The target is the putative septation protein SpoVG, from bacteria.

Target sequence: MEITKVEIRPMRNEGNLKAFCSVIFDDVFIVHSVKVIQGKEGLFVAMPSREVGKGEFRDIAHPIDNDFRLKLEKMVLERYHEEVKKSEEGEEILTEDITL

Starting minibinder: GNPVVIPEEERYDLVAVFEDGGEWPAVDFEYITLKEFKKILSKKVDGFELYMFDEYDDEWKLVKLN

Computed backbone of the complex, before any changes:
Amino acid sequence: MEITKVEIRPMRNEGNLKAFCSVIFDDVFIVHSVKVIQGKEGLFVAMPSREVGKGEFRDIAHPIDNDFRLKLEKMVLERYHEEVKKSEEGEEILTEDITL
Amino acid sequence: GNPVVIPEEERYDLVAVFEDGGEWPAVDFEYITLKEFKKILSKKVDGFELYMFDEYDDEWKLVKLN
Repeated sequence: MEITKVEIRPMRNEGNLKAFCSVIFDDVFIVHSVKVIQGKEGLFVAMPSREVGKGEFRDIAHPIDNDFRLKLEKMVLERYHEEVKKSEEGEEILTEDITL
Repeated sequence: GNPVVIPEEERYDLVAVFEDGGEWPAVDFEYITLKEFKKILSKKVDGFELYMFDEYDDEWKLVKLN
């Protein structure tokens, strides 16, 4: 199983949610609501989840293999940093429509 | 950007994101007022941030909770 695309929607605010992401596997399967979160010990990747009790969440889609979990996290964070860098360089649509 | 203030009685696509990455509501599909959202989450402790989707700017914005 190959991760074939990681789509990043970076946030433009001061919150702990840094990005919403989508991950495409083998060009045929997509998982939405993957998130980049600023934790106390650094950035981490959270899988889509649902609340199953009082403040408890359970992932609804996630790697079950540890090596694959690490690969997914690495790829998402690398893509996140790339997208943040591109946004800081002012390439986005608002530059074309509203300001300079 | 800075957190935004939204009217309490207008409907928005809202999501709460908790420190562990948990989210509520877990899926995209129902607009809700801030007033209703606060009622549902009134028993939860701090540990989440609230976001709304701004369709004009095509981006999620952090909501200021008063």

Every structure and binding outcome here was computed, and none was measured in an experiment.

The first variant put G21I, Y51E and D58E into the starting design. With these changes, the binder's engagement with the target was predicted to be impaired. Binder Y51 had rested against target M11 and L17 and hydrogen bonded to the L17 backbone, D58 had formed a salt bridge with target R9, and G21 had only grazed the surface. The variant had no dependable pose. Glutamate seems a poor substitute for a ring among hydrophobic side chains, but any of the changes could have been responsible.

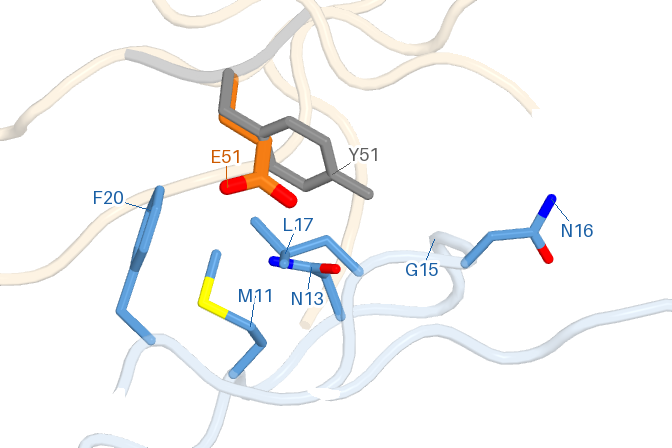
Y51E near target M11, N16 and L17, with the variant laid onto the earlier pose, the old side chain gray, the new one orange and target residues blue. Throughout, dashed lines are the polar contacts of just the one model drawn; some don't hold up in repeat predictions, and the text doesn't count them.

Swapping in V17P, E19K and E59K left a weaker predicted binder, with no clear placement on the target. Binder V17 had touched target L17 from a strand, where proline removes a backbone hydrogen bond donor. E59 had paired with target R12, which lysine would be expected to repel, while E19 had made little contact. Either the proline or the charge reversals might explain the loss.

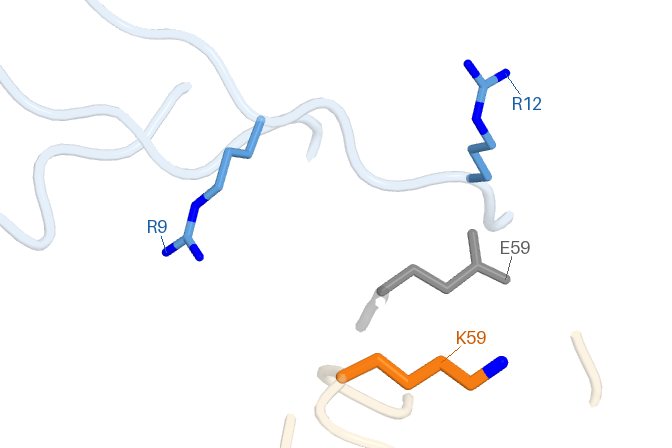
E59K with target R9 and R12.

The V15E, E49K and D58G variant probably bound worse. Binder E49 had lain along target G15 and N16, hydrogen bonding to the N16 backbone, and V15 had brushed target F20. No reliable complex emerged to show the new contacts, but glycine at 58 could not have kept the salt bridge to target R9.

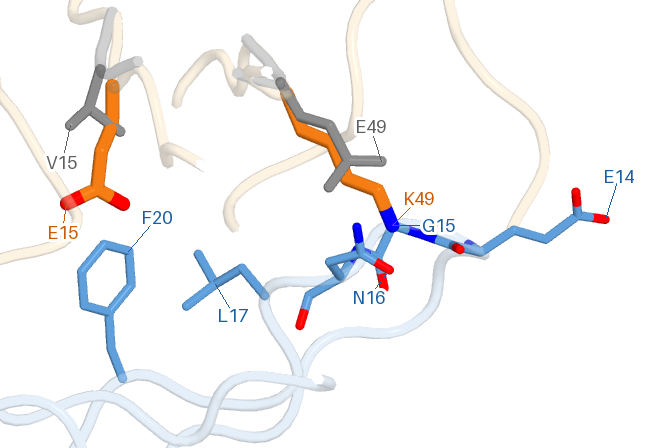
E49K and V15E with target G15, N16, L17 and F20, the variant laid onto the earlier pose.

When the binder took on G1H, E49F and Y51M, its predicted engagement was impaired and its position became uncertain. Binder G1 had made a backbone-to-backbone hydrogen bond with target R12. Phenylalanine and methionine lack the oxygen atoms that let E49 and Y51 bond to the target's backbone at N16 and L17, so hydrophobic contact alone may not have been enough there.

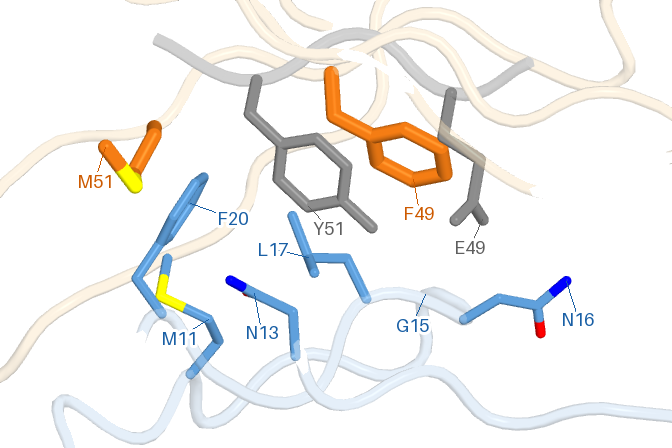
Y51M and E49F beside target M11, G15, N16 and L17.

Swapping in E59V alone gave a weaker binder in the prediction, again without a trustworthy pose. Valine could not replace the salt bridge between binder E59 and target R12. Since nothing else changed, this suggests that the starting design depended on that charge pair.

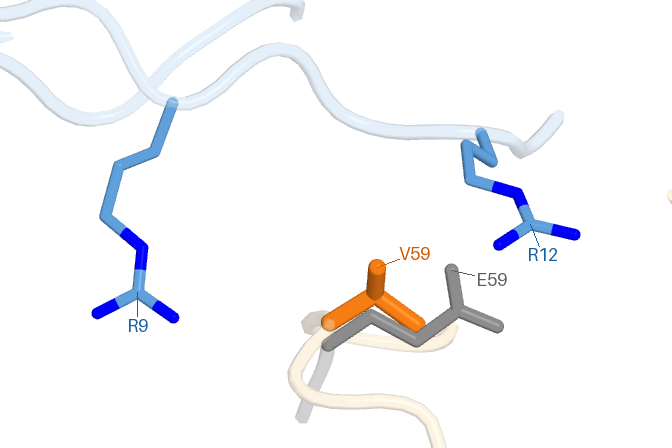
E59V with target R9 and R12.

The P25H variant was predicted to bind far better. Proline 25, in the binder's second strand, had made no steady contact, and histidine only skimmed target I37. The whole pose shifted, however: binder V15 settled against target F20 and K35, V17 met target I37, and binder E23 lost its salt bridge to target K35. Histidine's own contact hardly explains the gain. Removing proline may have freed the strand to sit differently and bring those valines in. This variant became the baseline.

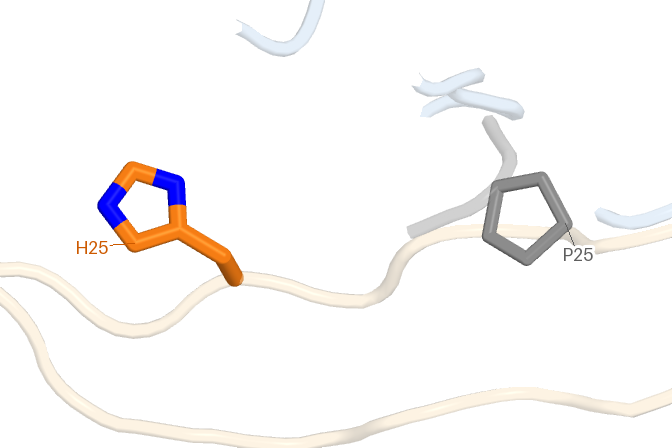
P25H, with the old binder laid onto the new pose and no target residue close enough to draw.

With F18Y, L41R and E59D added, engagement was expected to be severely impaired. Tyrosine 18 kept phenylalanine's contact with target F57, but arginine at 41, in the binder's helix, lost the one leucine had made. The shorter D59 scarcely reached target R12. Elsewhere, binder F29 left target E51, while the backbone of A26 gained a hydrogen bond to target S49. A charge in place of a hydrophobic partner for F57 is a plausible cause, though it was not isolated.

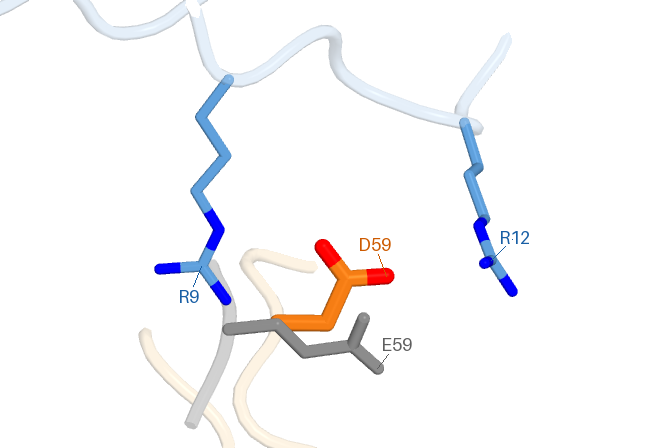
E59D with target R9 and R12.

Swapping in D28L, I40V and E49D produced a much weaker predicted binder that found no definite pose. Binder D28 had formed a salt bridge with target K35 and hydrogen bonds with target S33 and S49, and leucine's side chain can do neither job. The other changes shortened side chains that had reached the target, I40 at E51 and E49 at G15 and N16.

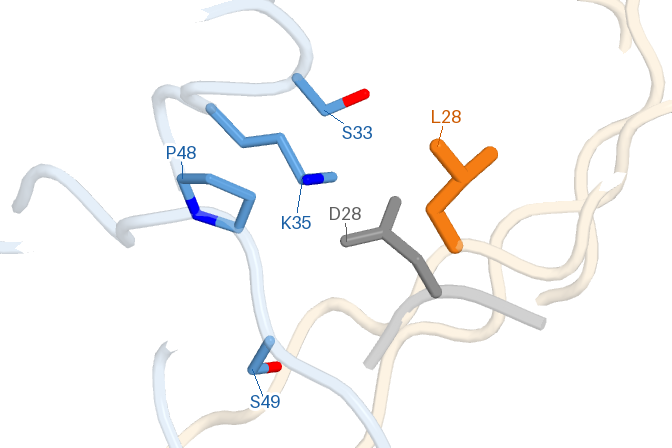
D28L among target S33, K35, P48 and S49.

The L41M variant probably bound about as well as the baseline. Methionine leaned on target F57 just as leucine had, and binder E30 picked up a contact with target R50. Either flexible, hydrophobic side chain seemed to suit the aromatic ring. The baseline kept its leucine.

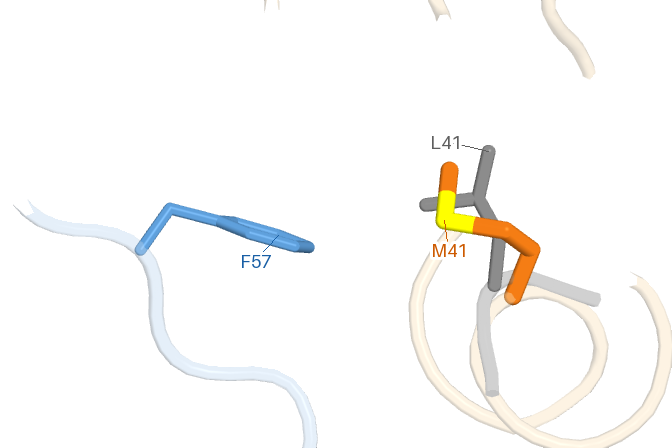
L41M beside target F57.

Once the binder took on G1S, Y51L and W60L, its modelled engagement was badly impaired, and it could not be placed reliably. Binder G1 had been only lightly in touch with target R12 and N13, but Y51 had covered target M11 and L17, and W60 had covered M11 and F20. Leucines kept the hydrophobic character while giving up the broad rings and tyrosine's hydrogen bonds, which may have left this patch poorly filled.

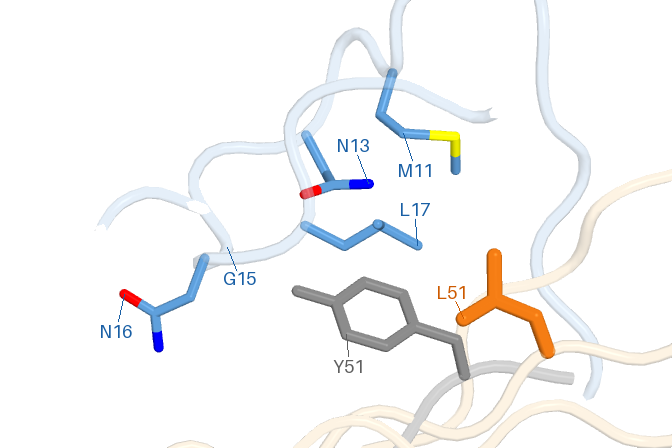
Y51L with target M11, N16 and L17.

Swapping in Y56D left an about equally good binder in the prediction. Neither tyrosine nor aspartate at this binder loop position made lasting contact with the target, which probably explains why such a different side chain was tolerated. The change was not kept.

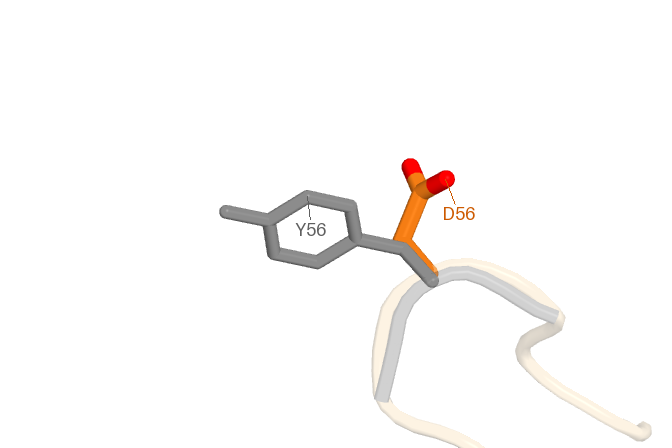
Y56D, with no target residue near enough to draw.

The E9D variant was also predicted to bind about equally. This binder loop residue had no regular target partner before or after, and shortening it preserved its charge. The baseline stayed as it was.

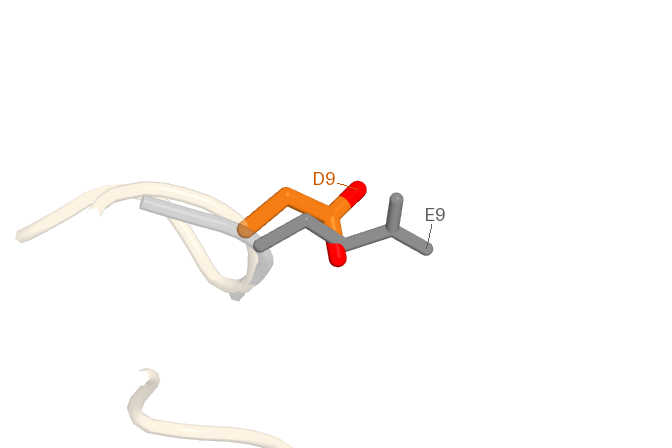
E9D, with no target residue within drawing range.

With G1N, H25Y and E49R, the binder's engagement was likely to be greatly impaired. Arginine 49 only brushed target E14, G15 and N16, losing glutamate's hydrogen bond to the N16 backbone. Tyrosine 25 grazed target F57 instead of I37. Binder N1 gained contact with target N13 as L62 lost it, and new hydrogen bonds joined binder A26 to target S49 and binder Y51 to target N16. Those gains evidently did not compensate, perhaps because arginine fitted the target's loop poorly.

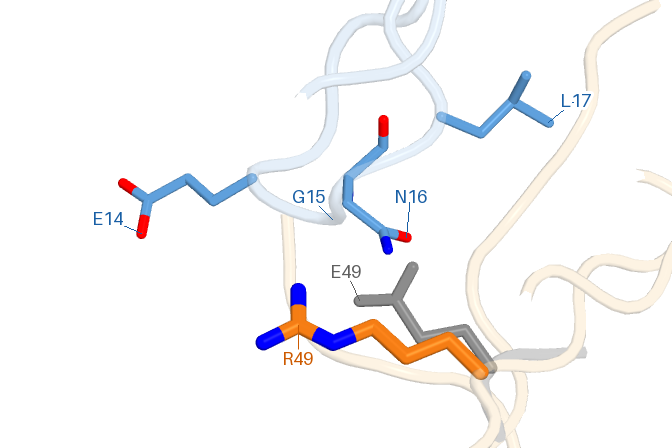
E49R along target E14, G15, N16 and L17.

Swapping in L62K left predicted binding about the same. Lysine kept leucine's contact with target N13, bonded to it through its own backbone, and added a hydrogen bond to the backbone of target E14. Binder W24 also met target N16. This polar edge seemed to accept either side chain, but the extra bonds brought no clear benefit, and the change was not carried forward.

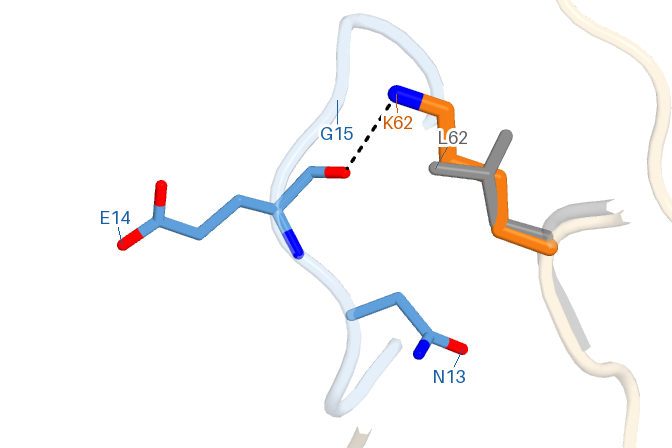
L62K beside target N13, E14 and G15.

The R11E, L41M and L50A variant was computed to bind far better. Binder positions 11, in a loop, and 50, in a strand, had no steady target contact before or after, and M41 stayed against target F57. Elsewhere, binder W24 gained contact with target N16, V27 with S49, and K44 with F57. Binder V15 lost target K35, and D28 lost its side-chain hydrogen bonds to target S33 and S49.

Because L41M alone had made little difference, the gain presumably needed R11E, L50A or a combination. Direct contacts do not explain it, though a change in overall charge or in the binder's internal packing might. All three changes entered the new baseline.

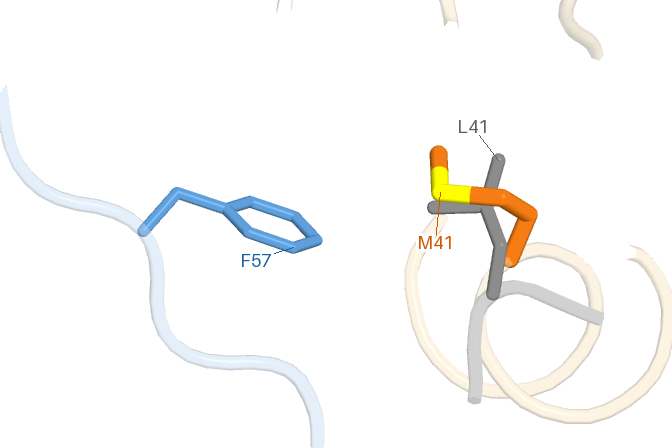
L41M next to target F57.

When the binder took on D28E, E30N and E49P, its predicted engagement was sharply impaired and no convincing pose remained. Binder D28 had paired with target K35 while bonding backbone to backbone with target S49, and E30 had formed a salt bridge with target R50. Glutamate at 28 kept the charge but altered its reach, and asparagine at 30 removed the charge. Proline at 49 both lost the group that bonded to target N16 and risked distorting a strand.

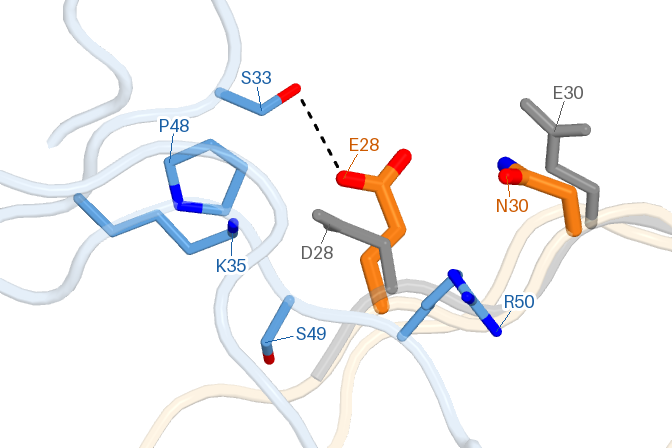
D28E and E30N with target S33, K35, S49 and R50.

Swapping in E49N, Y51W and E59I made for a weaker predicted binder. Asparagine 49 hydrogen bonded to target N16 but lost glutamate's close fit along G15 and N16. Tryptophan 51 spread over target M11, G15, N16 and L17 and bonded to N13, yet gave up tyrosine's bonds to the target backbone. Binder W24 also left target N16. Position 59 only grazed target R12 with either side chain, so the rearrangement around 49 and 51 seems the likelier cause.

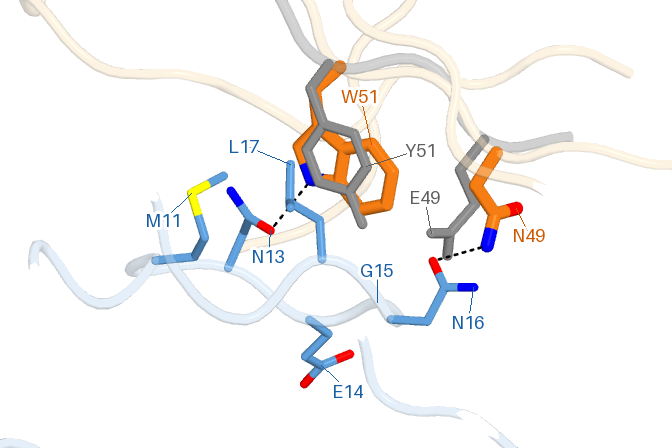
Y51W and E49N with target M11, N13, G15, N16 and L17.

The E9D, E36K and Y56D variant probably bound about as well as the baseline. None of these binder positions held a steady contact before or after, including helix position 36, where the charge was reversed. Binder V27 gained a contact with target E51 to little apparent effect, and the changes were not kept.

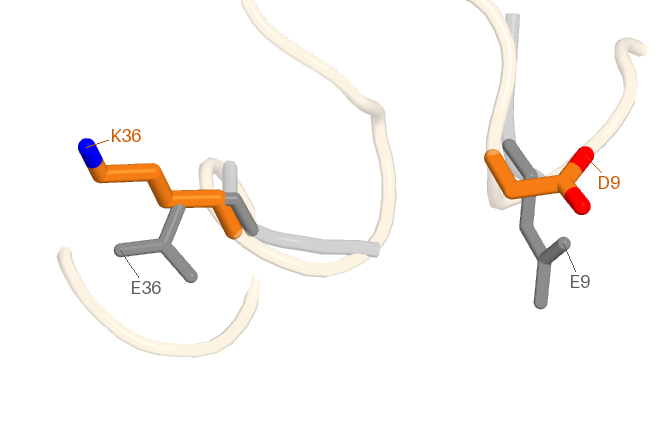
E9D and E36K, with no target residue close enough to draw.

The best design overall carried R11E, P25H, L41M and L50A. It had a confidently modelled interface and was predicted to bind far better than the start.

Final sequence: GNPVVIPEEEEYDLVAVFEDGGEWHAVDFEYITLKEFKKIMSKKVDGFEAYMFDEYDDEWKLVKLN

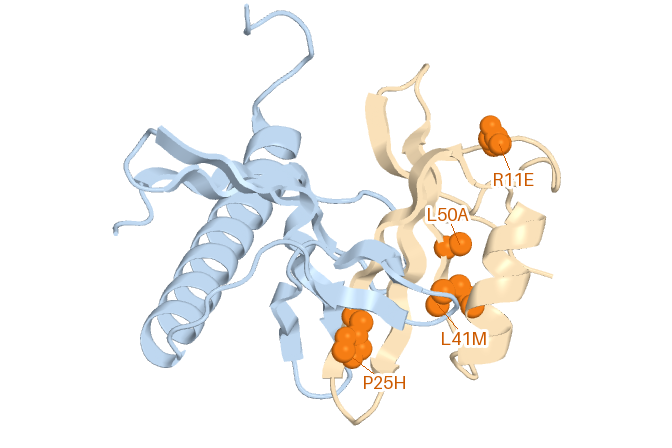
The final complex, with the target pale blue, the binder pale orange and the side chains that differ from the start shown as orange spheres.

For this target, the predictions favor a binder that covers several hydrophobic patches. Binder Y51 and W60 supplied aromatic rings for target M11, L17 and F20, with V15 also against F20. Binder V17 and W24 met target I37, and W24 extended to F44. Target F57 was surrounded by binder F18, V27, M41 and K44, and position 41 did about equally well with leucine or methionine.

Around those patches, the predictions favor well-placed polar groups: binder D28 for target K35 and the S49 backbone, E30 for target R50, and D58 for target R9. Binder E59 is worth keeping near target R12, though its salt bridge had faded in the later baseline. The target's backbone at N16 and L17 seemed best served by binder E49 and Y51. Every variant that replaced either fared worse in the predictions, as did those replacing D28, D58 or W60, although always alongside other changes.

The predictions argue against proline at binder position 25 and, less directly, against new prolines in the strands, a charge at 41, or smaller side chains at 51 and 60. Binder positions 9, 36, 56 and 62 tolerated the changes tried. Both large predicted gains involved residues with little or no target contact, so the positions that shape how the binder sits deserve attention along with those that touch SpoVG.